# Antibody replacements against the FDX-ACB domain of a phenylalanine–tRNA ligase

The target was the FDX-ACB domain of the phenylalanine–tRNA ligase beta subunit from Prochlorococcus marinus.

Target sequence: PIVPKIERDINFVFSKKFLISDITSLIKKTGKNLLEDVYLIDIFEDIKLGEDYISYTFRLSYRAQDKTLLDSDIKTIHSSIISNIEKSFQTKLR

Starting antibody Fv, numbered sequentially along each chain: VH: QVQLVQSGAEVKKPGASVKVSCKAFGYTFSYSLMHWVRQAPGQGLEWVGWILPSQGLARYAQKFQGRVTMTRDTSISTAYMELSRLRSDDTAVYYCARGAKRGLSGLDSWGQGTMVTVSS VL: DIQMTQSPSSVSASVGDRVTIACQASQYISNKLNWYQQRPGKAPQLLIYKASTLQSGVPSRFSGSGSGTDFTLTINSLQPEDFATYYCQQLSNLTGTFGGGTKLEIK

Folding the sequences together gives this model.
Amino acid sequence: PIVPKIERDINFVFSKKFLISDITSLIKKTGKNLLEDVYLIDIFEDIKLGEDYISYTFRLSYRAQDKTLLDSDIKTIHSSIISNIEKSFQTKLR
Amino acid sequence: QVQLVQSGAEVKKPGASVKVSCKAFGYTFSYSLMHWVRQAPGQGLEWVGWILPSQGLARYAQKFQGRVTMTRDTSISTAYMELSRLRSDDTAVYYCARGAKRGLSGLDSWGQGTMVTVSS
Amino acid sequence: DIQMTQSPSSVSASVGDRVTIACQASQYISNKLNWYQQRPGKAPQLLIYKASTLQSGVPSRFSGSGSGTDFTLTINSLQPEDFATYYCQQLSNLTGTFGGGTKLEIK
């Protein structure tokens, strides 16, 4: 497609027990047709997070097949992705 | 002491595949990225990709996408890199290297290297 | 992929000299730039990470500076054991790209 995309980065601290594949699967499932791709772009460990925790940053790419998206077009889906991550993985957006 | 021990040298014909192993000692293998870097004779370092052993997640340099596969066996703390459809310009020393454990910061431990020679 | 341009490709210098090696990223990489030393026939060794932080065991005559796209490795008071090739590497967005290297020859 020749339509431009919108990218957003989201960062959370996760227990190391969770698989990245489960996190990205939830993101893809929630994002449906508007979410084109999700990429892990950063991994961060720090003593302040604790031994059993790790920070991941994901880049979300949104694109529609037939129009240029505005920020308002993705607001609800983007918020749903954040909310589902927070609930499912017991974390908060940073 | 952190140590990375790689499999021995390989001689291959064009079109074949090679699988190089890297066994890790002295740290928790599962939670540090394992990178692969190659160096053709007389040339510079070229990043091939990495694998995160706990997740089985890998990322490859665009040049190698479609020809390289990185895997691991966490039960024996060993990472693998397989390169297919070999060409003569794949002749190089292949290194595994660990990303720093905390606060992701450079490649702080390197294997001894595995020479892969591709010749007709 | 992010390209890394390293200069010069080679330099000759005398023991005691100050040597500066430059590295430029094709896009903003913050401070996510590492420097490595490679002696002939050996695996590379990490010298500096996060642009300016010395790896444990690295002599204080090595220093790194820069942020964004332009970075410098400086060796003060060059020693005979510093004969090697030096590489920069970006590690932004979990991708690793090396510069072309700088061969340092001791006169």

All structures and outcomes were computed rather than measured, with each replacement's effect inferred from how a predictive model rated the interface.

## VH Arg102→Met

We began in CDR-H3, where VH Arg102 grazed target Glu45, Asp46 and Ile47. With methionine there, the mutant was a far poorer predicted binder than the starting design. It could not be placed reliably on the target, but losing a positive charge beside acidic residues was a plausible cause.

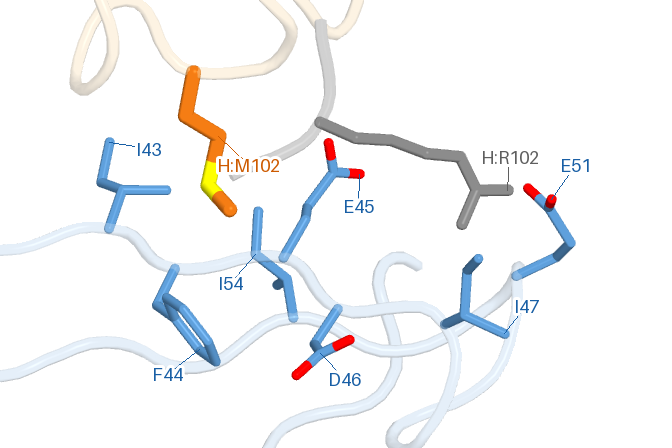
VH Arg102→Met laid onto the earlier pose, with the old side chain gray, the new one orange, and target residues including Glu45, Asp46 and Ile47 blue. Each close-up shows one of several predicted models, with close polar atoms joined by dashes; only those that persist from model to model count as bonds in the text.

## VH Tyr31→Val + VH Arg102→Ala

Next, alanine took that arginine's place, while valine replaced VH Tyr31, which had rested against target Lys16. This pair was predicted to bind more weakly than the start. No dependable structure emerged, and either shortened side chain could have been responsible.

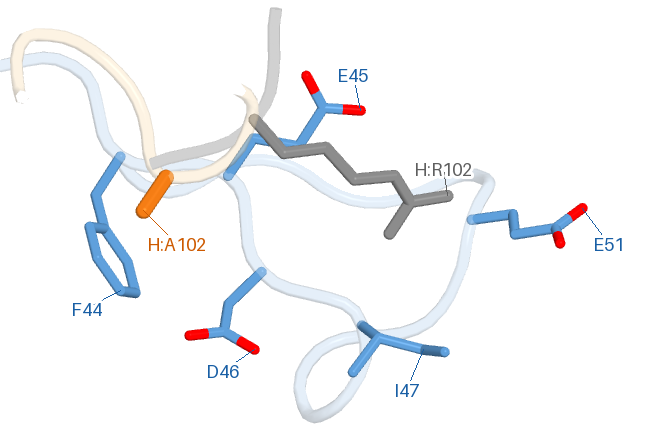
VH Arg102→Ala, with target Phe44, Glu45, Asp46, Ile47 and Glu51.

## VH Arg102→Phe

What about an aromatic ring where VH Arg102 approached the acidic stretch? Phenylalanine made a poorer predicted binder. Its placement was uncertain, though presumably bulk could not stand in for charge.

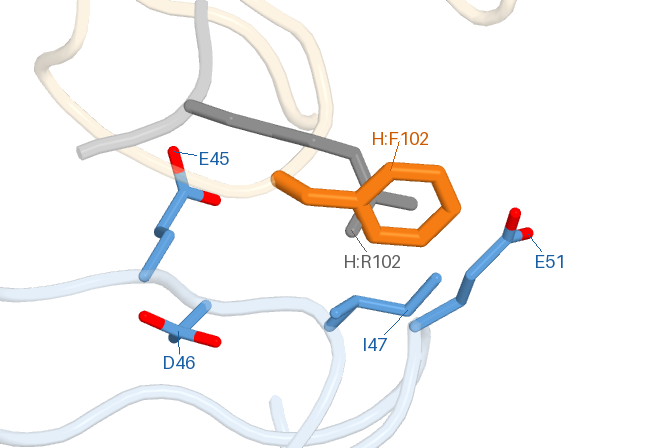
VH Arg102→Phe, with target Glu45, Asp46, Ile47 and Glu51.

## VH Arg59→Leu + VL Asn93→Val

Here two polar residues became hydrophobic. VH Arg59 had hydrogen-bonded to the backbone of target Leu40, and VL Asn93 had lain against target Ile41. The mutant was predicted to bind much more weakly and had no trustworthy pose. Leucine could not supply that hydrogen bond, but the valine may also have contributed.

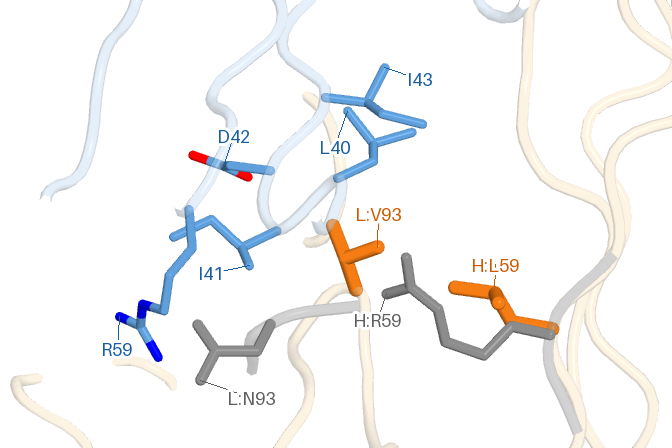
VH Arg59→Leu + VL Asn93→Val, with target residues including Leu40, Ile41, Asp42 and Ile43.

## VL Leu94→Trp

In CDR-L3, tryptophan replaced VL Leu94, which lay along the target strand from Leu40 to Ile43. The result was a far poorer predicted binder. Its position on the target was unresolved; perhaps the large ring did not fit against the strand.

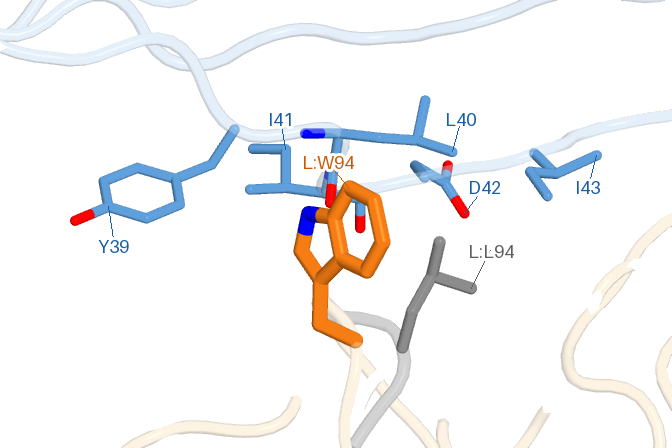
VL Leu94→Trp laid onto the earlier pose, with target Tyr39 through Ile43.

## VH Leu33→Asp + VL Lys32→Val

This mutant added a negative charge at VH Leu33, which brushed target Ile43, and removed the positive charge of VL Lys32, which just reached target Asp42. It was predicted to bind far more weakly. No reliable complex was found, although both replacements made the antibody more negative, which probably suited this acidic surface badly.

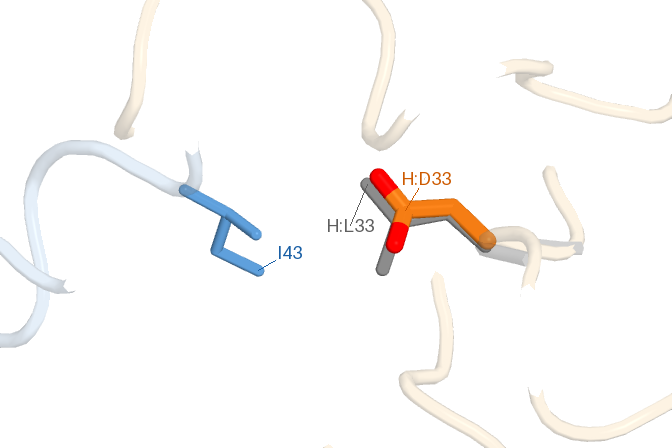
VH Leu33→Asp laid onto the earlier pose, with target Ile43.

## VH Arg102→Ser

Small, polar serine then replaced the arginine bordering target Glu45, Asp46 and Ile47. That gave a much poorer predicted binder, with no settled pose. Polar, aromatic and flexible nonpolar side chains had now all fallen short, pointing to the missing charge as a shared cause.

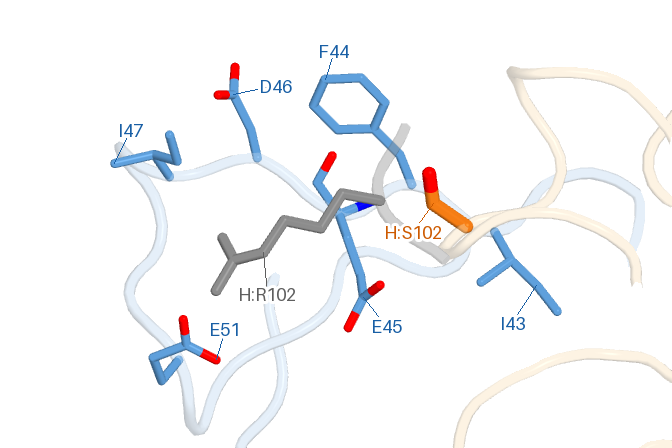
VH Arg102→Ser laid onto the earlier pose, with target residues including Glu45, Asp46 and Ile47.

## VH Gln55→Ala

In CDR-H2, VH Gln55 touched target Leu19 and Ile20 and hydrogen-bonded to the latter's backbone. With it trimmed to alanine, the antibody was predicted to bind much more weakly. The new contacts were uncertain, but a methyl group would be expected to lose both the reach and the hydrogen bond.

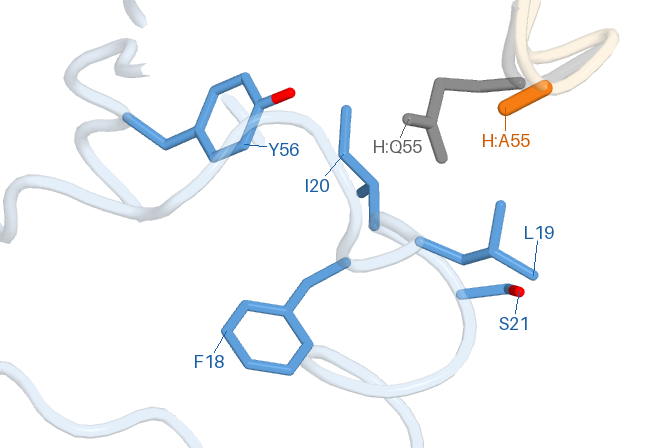
VH Gln55→Ala laid onto the earlier pose, with target Phe18, Leu19, Ile20, Ser21 and Tyr56.

## VH Gln55→Val + VH Arg102→Tyr

Valine now replaced the glutamine beside target Leu19 and Ile20, and tyrosine the arginine near target Glu45. Together they made a far poorer predicted binder, leaving the start as the best design so far. The mutant could not be positioned with confidence, and the lost amide, the lost charge or both may have mattered.

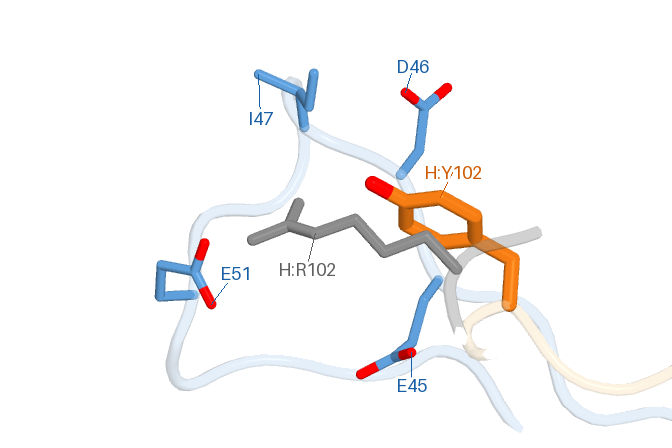
VH Arg102→Tyr, with target Glu45, Asp46, Ile47 and Glu51.

## VH Leu57→Tyr

VH Leu57, which leaned on target Ile20, became tyrosine. This mutant was predicted to bind more tightly and became the best design so far. The tyrosine kept Ile20 and also reached target Leu40, while VH Tyr31 lost touch with target Lys16. The longer ring seemed to help by bridging hydrophobic residues on the target's helix and strand.

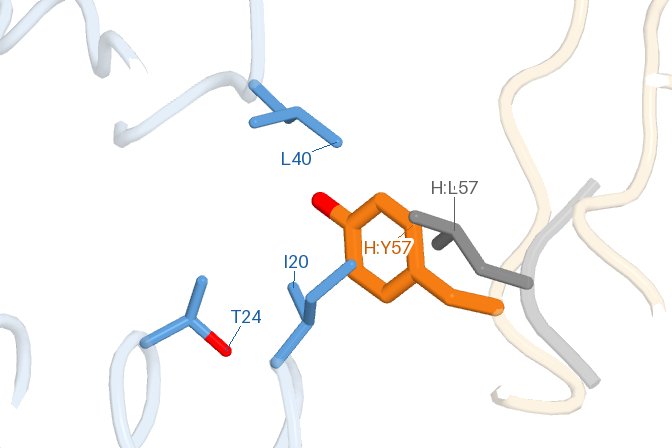
VH Leu57→Tyr, with target Ile20, Thr24 and Leu40.

## VL Asn93→Val

On that new background, valine alone replaced VL Asn93, the neighbor of target Ile41. It was a poorer predicted binder and was dropped. Valine touched target Leu40, Ile41 and Asp42, but VL Leu94 lost Leu40, and VH Arg59 lost both its contact with target Tyr39 and its backbone hydrogen bond. The local gain apparently did not cover those losses.

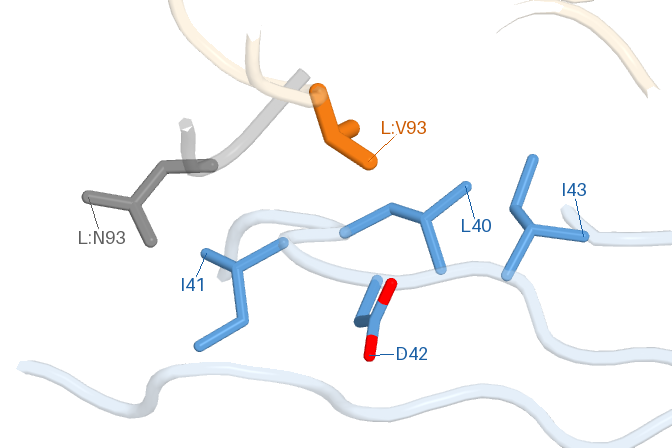
VL Asn93→Val, with the old binder laid onto the new pose beside target Leu40 through Ile43.

## VH Tyr57→Leu + VL Thr53→Ser

VH Tyr57, spanning target Ile20 and Leu40, went back to leucine, and VL Thr53, which had no consistent target contact, became serine. The pair was predicted to bind far more weakly than the best design so far, so the tyrosine stayed. No pose was convincing. Losing the aromatic bridge was the likelier cause, though serine was never tested alone.

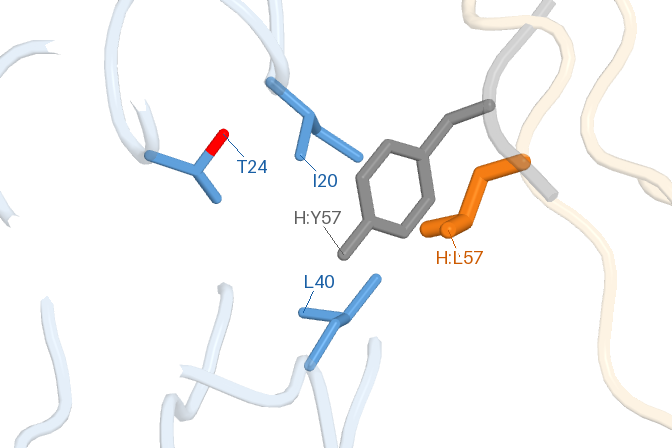
VH Tyr57→Leu, with target Ile20, Thr24 and Leu40.

## VH Leu52→Phe + VL Asn93→Leu

Phenylalanine replaced VH Leu52, which skimmed target Ile20 and Ile43, and leucine replaced VL Asn93 beside target Ile41. This was a better predicted binder, and both replacements were carried forward.

The phenylalanine pressed against both of its neighboring isoleucines, and the leucine covered target Leu40 through Ile43. VH Arg102 gained a salt bridge to target Glu45, VL Leu94 traded target Leu40 and Asp42 for Tyr39, and VH Arg59 lost its backbone hydrogen bond. Fuller hydrophobic packing probably helped, but neither replacement could be credited separately.

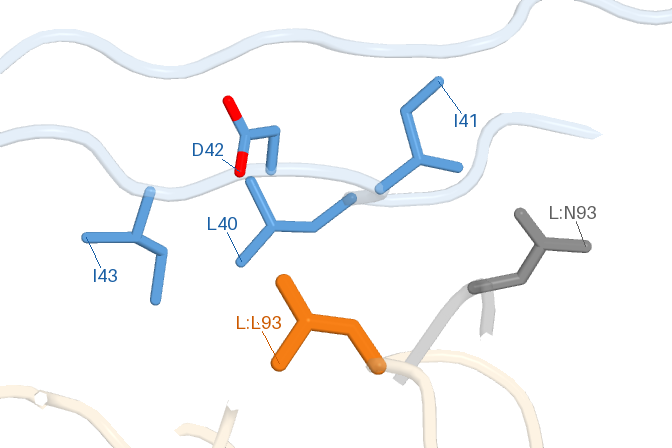
VL Asn93→Leu, with the old binder laid onto the new pose beside target Leu40 through Ile43.

## VH Arg59→Val + VL Leu94→Ile

By now VH Arg59 rested on target Tyr39, and VL Leu94 on target Tyr39 and Ile41. With valine and isoleucine in their respective places, the mutant was predicted to bind more tightly, and both were kept.

Isoleucine held the same partners, valine made no lasting target contact, and VH Phe52 reached target Ile54. The arginine may have become dispensable once its hydrogen bond was gone, though the contacts did not clearly explain the gain or assign it to either replacement.

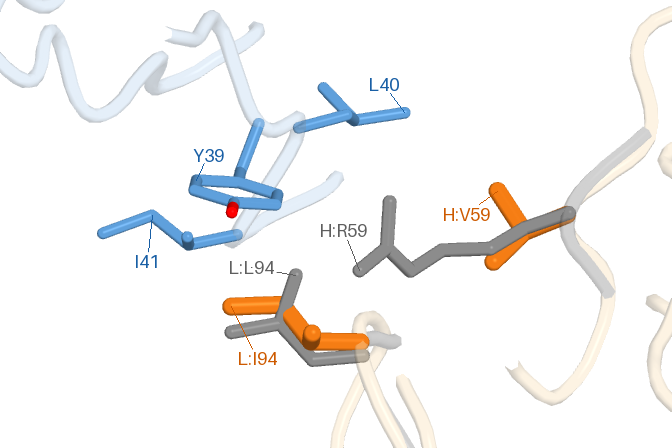
VH Arg59→Val + VL Leu94→Ile, with target Tyr39, Leu40 and Ile41.

## VH Ala100→Pro

Back in CDR-H3, proline replaced VH Ala100, which had no regular partner on the target. The mutant was a better predicted binder and was retained. Proline had no such partner either, yet new contacts joined VH Lys101 to target Ile43 and VH Arg102 to target Asp42, and VH Tyr57 again met target Leu40. Because proline restricts the backbone, it may have held the loop in a useful shape.

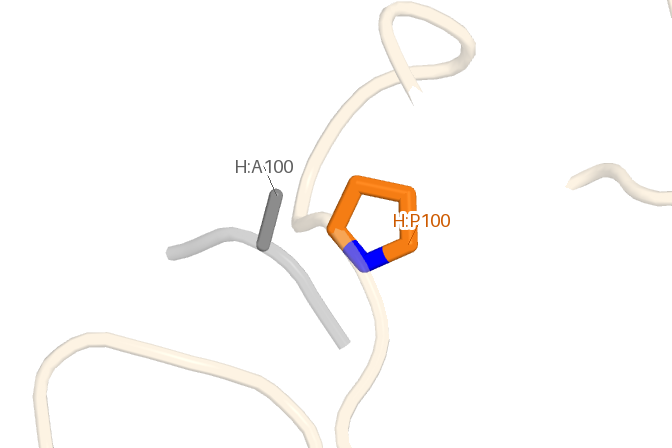
VH Ala100→Pro, with no target residue close enough to be drawn.

## VH Leu52→Phe + VH Leu57→Tyr + VH Arg59→Val + VH Ala100→Pro + VL Asn93→Leu + VL Leu94→Ile

These replacements made up the best design overall. It was predicted to bind far more tightly than the start, through a confidently modelled interface.

Final sequence: VH: QVQLVQSGAEVKKPGASVKVSCKAFGYTFSYSLMHWVRQAPGQGLEWVGWIFPSQGYAVYAQKFQGRVTMTRDTSISTAYMELSRLRSDDTAVYYCARGPKRGLSGLDSWGQGTMVTVSS VL: DIQMTQSPSSVSASVGDRVTIACQASQYISNKLNWYQQRPGKAPQLLIYKASTLQSGVPSRFSGSGSGTDFTLTINSLQPEDFATYYCQQLSLITGTFGGGTKLEIK

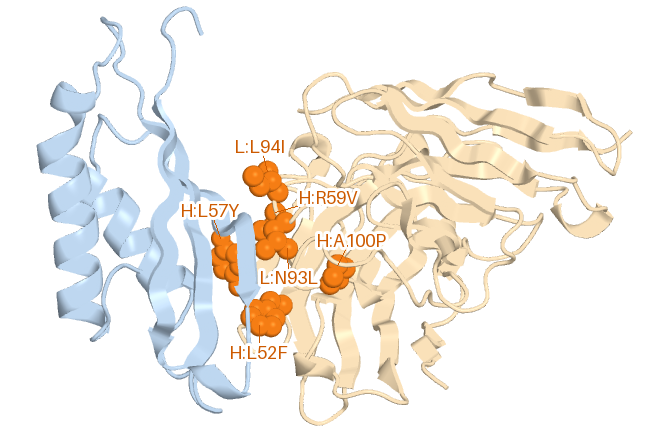
The whole final complex, with the target pale blue, the binder pale orange, and side chains that differ from the start as orange spheres.

So what did the predictions favor against this target? At the center, they favored hydrophobic coverage. Aromatic VH Phe52 covered target Ile20, Ile43 and Ile54, and VH Tyr57 bridged target Ile20 and Leu40. Aliphatic VL Leu93 and VL Ile94 lined the target strand from Tyr39 to Ile43.

Around that center, they favored polar partners. The amide of VH Gln55 hydrogen-bonded to target Tyr56 and to the backbone of target Phe18 and Ile20. Positive charges met the acidic residues, with salt bridges from VH Lys101 to target Glu45 and from VH Arg102 to target Asp42, perhaps steadied by VH Pro100.

The predictions argued against neutral replacements for VH Arg102, small nonpolar ones for VH Gln55, tryptophan at VL position 94, valine at VL position 93 and, less certainly, a more negative surface facing target Asp42 and Ile43.